# Side-chain edits in a minibinder against a FAS1-like dehydratase domain

The target was a bacterial FAS1-like dehydratase domain-containing protein.

Target sequence: MEKTITLNAITEKEVELFRKATLTEAPEFPLTFATRFRELEFALLTDLKVDIQQLLHTDQSYVYHAPLKVGDVPEITTRIKENREKRGMQFVVLETLVKSGGELKITSEAQMVIRLKQGDSP

Starting binder sequence: QPQELRIKADGTVTYRDKDGDVYEIDAKGKVSFPDPKKKAKRLKELMSLAAAPRFMQAQLAALQ

Modelled complex:
Amino acid sequence: MEKTITLNAITEKEVELFRKATLTEAPEFPLTFATRFRELEFALLTDLKVDIQQLLHTDQSYVYHAPLKVGDVPEITTRIKENREKRGMQFVVLETLVKSGGELKITSEAQMVIRLKQGDSP
Amino acid sequence: QPQELRIKADGTVTYRDKDGDVYEIDAKGKVSFPDPKKKAKRLKELMSLAAAPRFMQAQLAALQ
């Protein structure tokens, strides 16, 4: 299961607002800007019909292959890399690829653990 | 080497820089330096990374 979306070009204003919100002073493009590329993770979790109230986001990783810049048009692809059940828990790994102009910029992984209920509700 | 950022639910952050050096930022924001003299210039970059767990948790809370 996989989803793809193309976002609007990164603007100078949105990077400046992000720097102010995160107190980022370094001249390099902010690495934490990648946290904005998680939309399809939530869309896929919705499609899986997981109980968000029982979800723990245990791990998030980003590997930065090349820098993003103002003017880049992010092309986001997110897929379910792993979805399995063990001892009343569901383990989901979501992999995201961020490309611009066909070049892979960022690979990220989100690791989720969902506590499965017994299925009964009074 | 590619830079790598890892953020855990307990609020810890692991960062690997372009030179392959690994830094750990604990839940209170305390940074572990592998070579303090060689890495003093990284402090501002690492401070910006310490906010990442807050963003991860806020995104999840917005779904609920």

All structures and changes in binding were predicted computationally, and none was confirmed by measurement.

1. Mutant K8R+K44E left predicted affinity about level with that of the starting design, the first parent sequence. On the binder's first strand, Arg8 only grazed target Thr58 and Asp59, as Lys8 had. On its helix, Lys44 had formed a salt bridge with target Glu25. Glu44 placed a like charge against that residue but hydrogen-bonded to the backbone of target Ala26, perhaps in compensation. The edits were not kept.

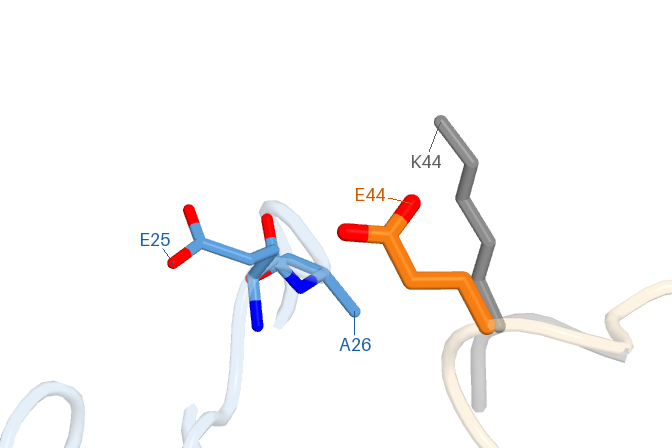
K44E beside Glu25 and Ala26, with the old side chain gray, the new one orange and target residues blue. Only one of the repeated predictions is pictured each time, with dashes for its possible hydrogen bonds; the text counts only contacts that most of the models share.

2. Introduced into the binder, K8R+Q57K gave an affinity predicted to be conserved. Arg8 preserved the positive charge and again merely brushed target Thr58 and Asp59. Binder position 57, on the helix, made no lasting target contact as glutamine or lysine. The parent sequence stood.

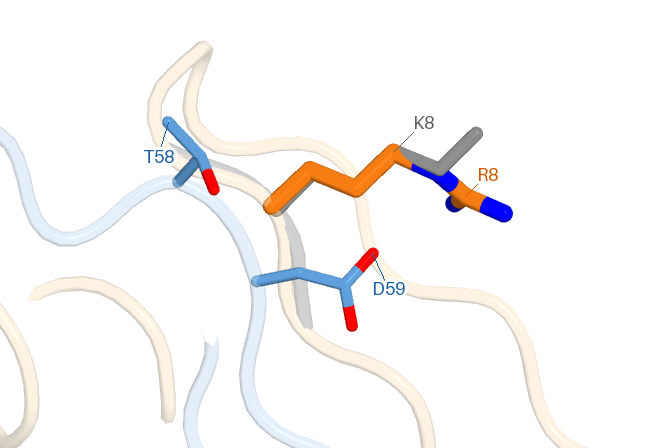
K8R near target Thr58 and Asp59.

3. On its own, Q57K gave a mutant predicted to bind the target no differently. Binder Lys57, like Gln57, found no steady partner, so its added charge apparently mattered little. It was not adopted.

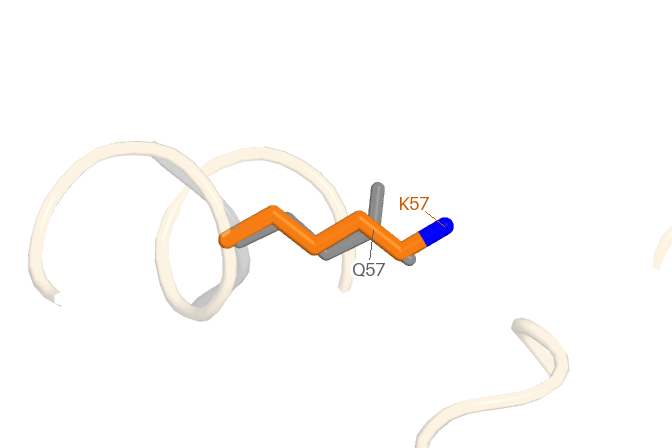
Q57K, with no target residue close enough to draw.

4. Binding with I7M+L49Q was predicted to worsen. Binder Met7 kept the first strand's backbone hydrogen bond to target Gln60, while on the helix Gln49 packed against target Leu31, which Leu49 had scarcely reached. The binder shifted, however: its Leu5, Lys44 and Met56 lost their respective side-chain contacts with target Tyr62, Glu25 and His57. Either the more flexible methionine or the polar glutamine could have unsettled the fit, and both were discarded.

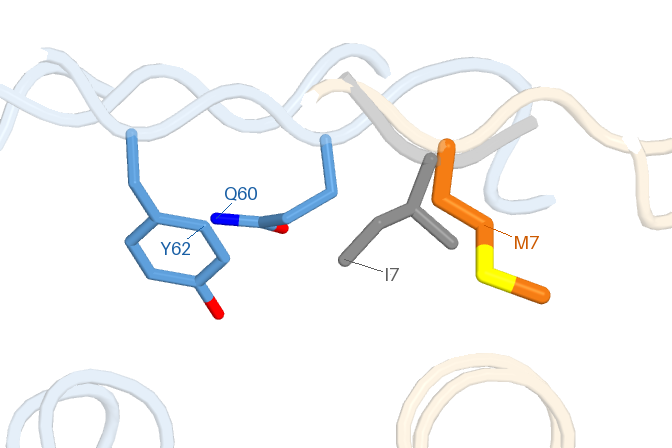
I7M beside target Gln60 and Tyr62.

5. Mutant K8R+M56L produced a predicted gain in affinity. Binder Arg8 remained at the fringe of the interface. On the helix, Met56 had packed only against target His57, whereas Leu56 also reached Thr35, Arg38 and Gln60. Its branched side chain plausibly fitted better between the target's helix and strand, against the nonpolar parts of these polar residues, although M56L was never tested alone. This mutant became the parent sequence.

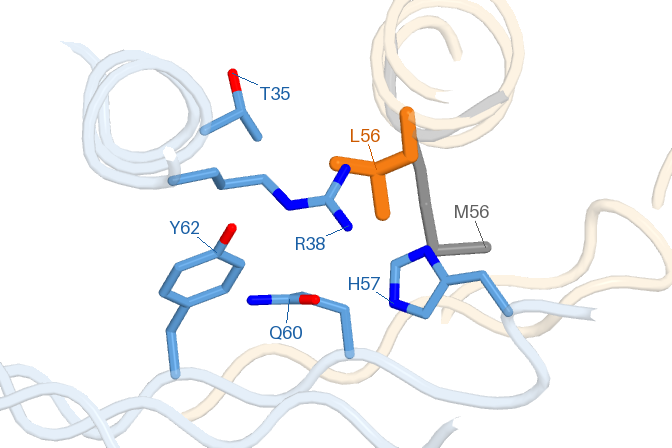
M56L among target Thr35, Arg38, His57, Gln60 and Tyr62.

6. Introduced together, R6P+Y15F severely compromised predicted affinity, and the complex could not be modelled reliably. Binder Arg6 had formed a salt bridge with target Asp59, and Tyr15, on the second strand, had rested against target Leu31. Proline removed the charge and, lacking an amide hydrogen, may have distorted the strand that paired with the target. Phenylalanine removed only a hydroxyl group, but the two effects were not separated. Neither edit was kept.

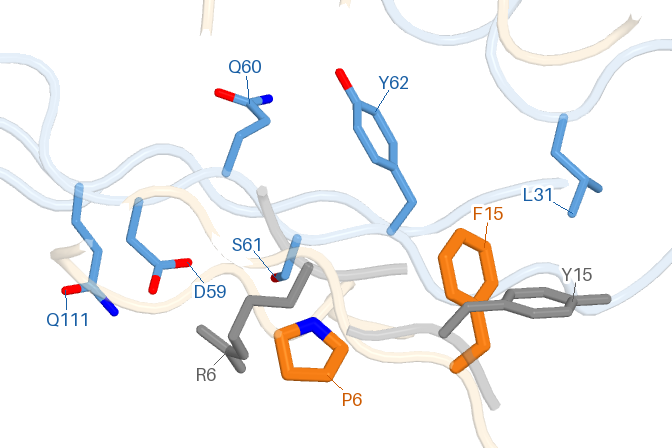
R6P+Y15F laid onto the parent's pose, near target Leu31, Asp59, Gln60, Ser61, Tyr62 and Gln111.

7. All told, the L49F+F55E mutant was predicted to bind more weakly. On the binder's helix, Phe49 packed against target Thr32 and Thr35, but Glu55 made no steady contact where Phe55 had met target Thr22. The pose moved. Binder Arg8 and Arg42 gained salt bridges to target Asp59 and Glu28, while binder Leu56 left target Thr35 and Gln60. Added bulk at 49 or charge at 55 may have cost more than the new ion pairs returned. The parent sequence was retained.

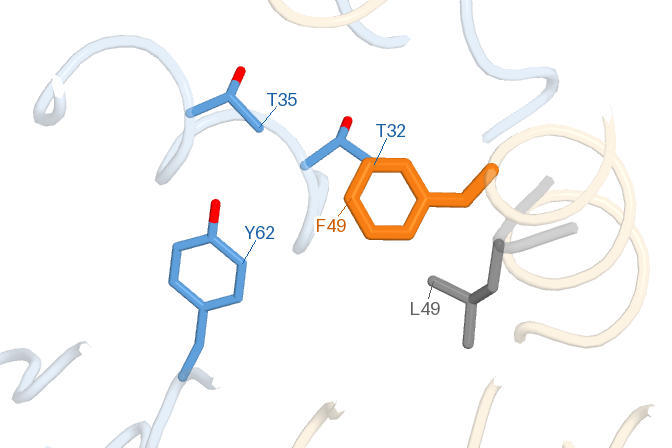
L49F near target Thr32, Thr35 and Tyr62, with the old binder laid onto the new pose.

8. Binding with E4K+Q64R was predicted to hold. Despite the charge reversal, Lys4 on the binder's first strand packed against target Val63 as Glu4 had. At the binder's C-terminus, Arg64 kept the hydrogen bonds to the backbone of target Ile52 and Leu55, though not that to Gln53. Neither site seemed to need a particular charge, and the edits were set aside.

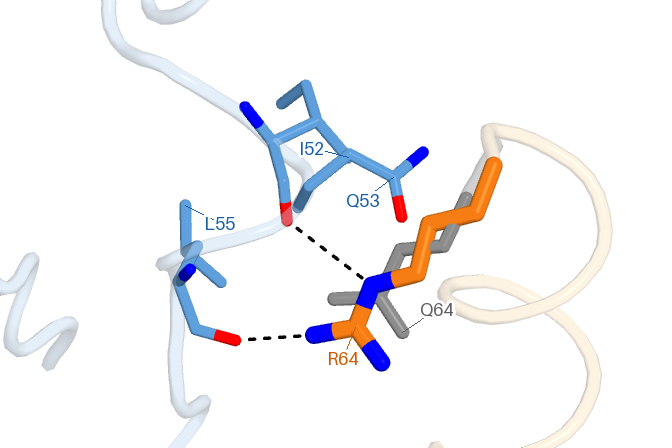
Q64R beside target Ile52, Gln53 and Leu55.

9. Mutant K39L+M47K raised predicted affinity. Both positions lay on the binder's helix, and neither engaged the target steadily before or after. Binder Leu60 gained packing against target Ile52, but the contacts did not explain how the edits helped. An indirect effect on the helix was possible. The pair was carried into the parent sequence.

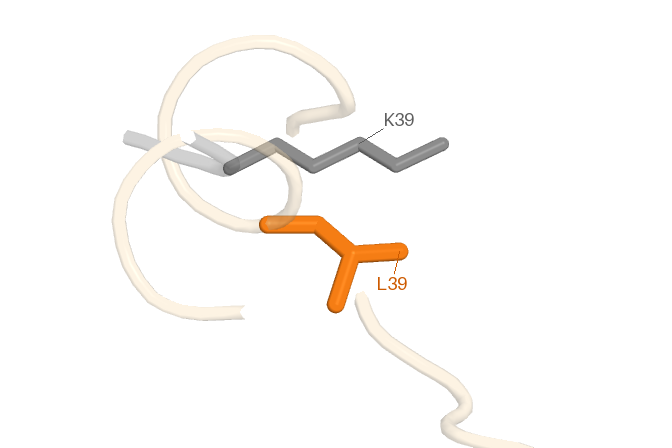
K39L, with no target residue within drawing range.

10. Placed in the binder's helix, K44A+Q59W sharply reduced predicted affinity. Ala44 gave up the salt bridge to target Glu25. Gln59 had hydrogen-bonded to target Arg38 and the backbone of Thr35; Trp59 instead packed against Arg38, Glu41, Phe42, Leu45, His57 and Met112. Meanwhile, binder Leu56 lost target Thr35, Arg38 and Gln60. Since mutant 1 had tolerated losing the salt bridge, crowding by tryptophan and the missing hydrogen bonds were plausible causes, though unproven. Both edits were dropped.

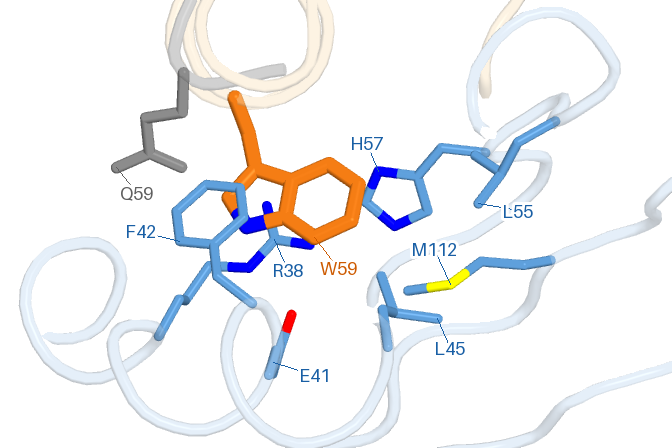
Q59W among target Arg38, Glu41, Phe42, Leu45, Leu55, His57 and Met112.

11. The A9S mutant was predicted to bind about as well as the parent sequence. In the loop after the binder's first strand, Ser9 kept alanine's packing and backbone hydrogen bond with target Thr58. The hydroxyl group added no evident interaction, and Ala9 stayed.

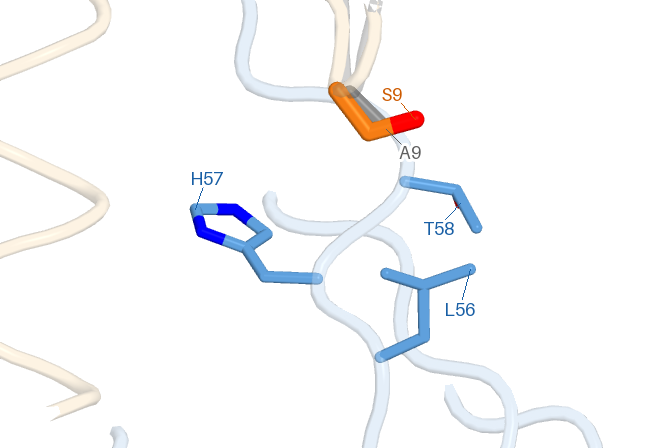
A9S beside target Leu56, His57 and Thr58.

12. Binding with Q3L was predicted to weaken. Near the binder's N-terminus, Leu3 packed against target Leu31 and Tyr64 and kept the backbone hydrogen bond to Tyr64, just as Gln3 had. Leucine might have seemed well suited to these neighbours, and the unchanged contacts left the loss unexplained. Gln3 was retained.

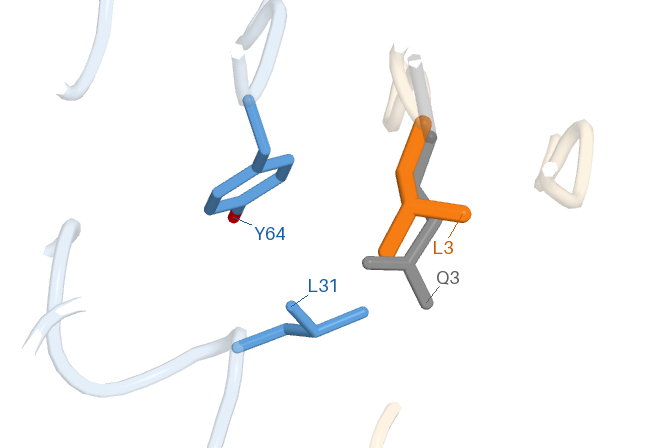
Q3L against target Leu31 and Tyr64.

13. Mutant A9S+K30N showed no clear change in predicted affinity. Binder Ser9 again matched alanine's contacts with target Thr58. Position 30, on the binder's fourth strand, had no stable target partner as lysine or asparagine. The parent sequence was unchanged.

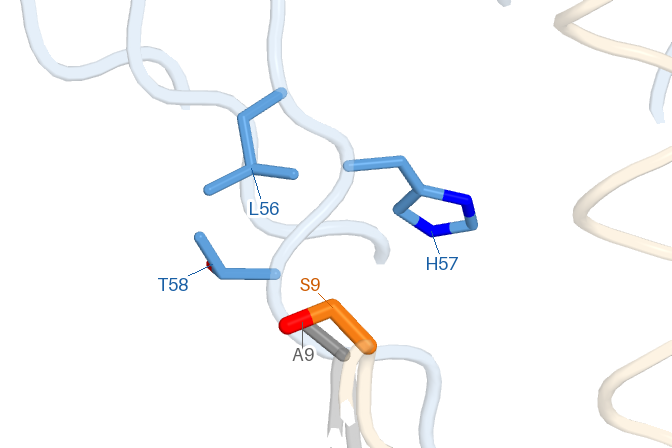
A9S in the double mutant, near target Leu56, His57 and Thr58.

14. Introduced into the binder, I7N+L56Y greatly lowered predicted affinity and left no trustworthy model of the complex. Binder Ile7 had packed against target Tyr62 while its backbone paired with Gln60, and binder Leu56 had nestled against target Thr35, Arg38, His57 and Gln60. Asparagine was polar and less suited to a strand, and tyrosine was probably too bulky. Either could have disrupted the interface, and neither was kept.

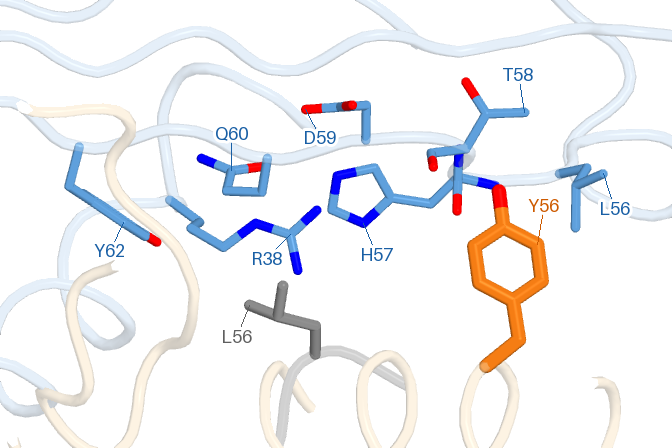
L56Y laid onto the parent's pose, among target Arg38, Leu56, His57, Thr58, Asp59, Gln60 and Tyr62.

15. The F55I mutant was predicted to bind the target more strongly. Binder Phe55 had rested on target Thr22, whereas Ile55 packed against Phe18 and Thr35, and binder Ala51 took over the Thr22 contact. Binder Leu63 also replaced Leu60 against target Ile52. The smaller side chain, still nonpolar unlike the earlier glutamate, probably let the helix settle more snugly. F55I joined the parent sequence.

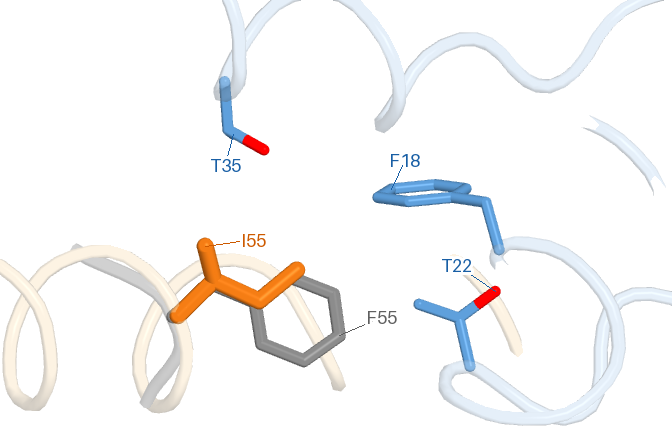
F55I among target Phe18, Thr22 and Thr35.

16. Binding with Q3A was predicted to stay about the same. Binder Ala3 lost the packing against target Leu31 and Tyr64 but kept the backbone hydrogen bond to Tyr64. That packing therefore appeared dispensable, although leucine had shown that not every side chain was tolerated. The edit was not adopted.

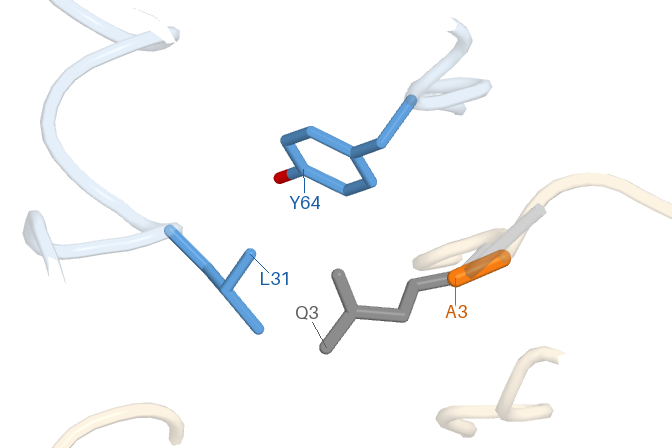
Q3A near target Leu31 and Tyr64.

17. Mutant L56F brought a predicted loss of affinity. Binder Phe56 kept leucine's contacts with target Thr35, Arg38, His57 and Gln60 and added Tyr62. Wider contact thus did not mean a better fit. The rigid ring may have been too large for the site, consistent with the tyrosine-bearing mutant 14. Leu56 was retained.

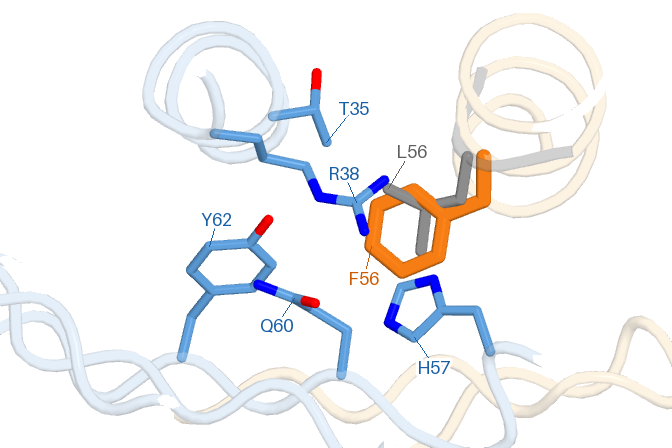
L56F among target Thr35, Arg38, His57, Gln60 and Tyr62.

The best design was mutant 15, which combined K8R+K39L+M47K+F55I+M56L. It had a confidently modelled interface and was predicted to bind far better than the starting design.

Final binder sequence: QPQELRIRADGTVTYRDKDGDVYEIDAKGKVSFPDPKKLAKRLKELKSLAAAPRILQAQLAALQ

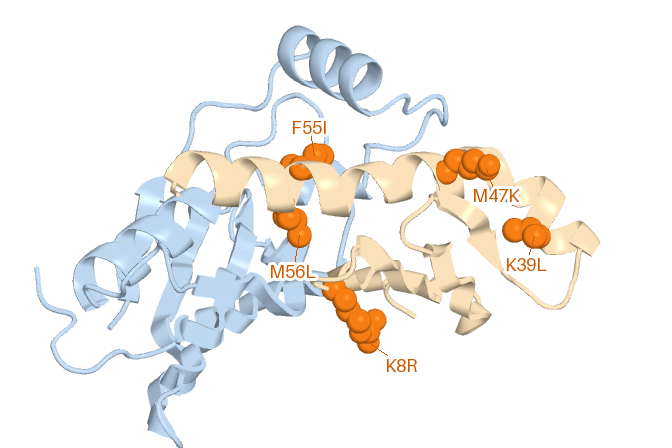
The final complex, with the target pale blue, the binder pale orange and side chains differing from the start as orange spheres.

The predictions favored a binder that paired a strand with the target and laid a helix alongside. Binder Gln3, Leu5, Ile7 and Ala9 made backbone hydrogen bonds to target Tyr64, Tyr62, Gln60 and Thr58, respectively. Nonpolar side chains at binder positions 5 and 7 covered Tyr62, and Arg6 paired with target Asp59.

On the binder's helix, the predictions favored medium-sized aliphatic side chains: Ile55 against target Phe18 and Thr35, and Leu56 against Thr35, Arg38, His57 and Gln60. Binder Gln59 supplied hydrogen bonds to target Thr35 and Arg38, while Leu49, Leu60 and Leu63 covered target Leu31, Leu55 and Phe42, respectively. Binder positions 4, 8, 9, 30, 57 and 64 tolerated the edits tried.

The predictions argued against phenylalanine at binder positions 55 and 56 and leucine at 3. Less certainly, because these came in pairs, they disfavored proline at 6, methionine or asparagine at 7, glutamine or phenylalanine at 49, glutamate at 55, tyrosine at 56 and tryptophan at 59.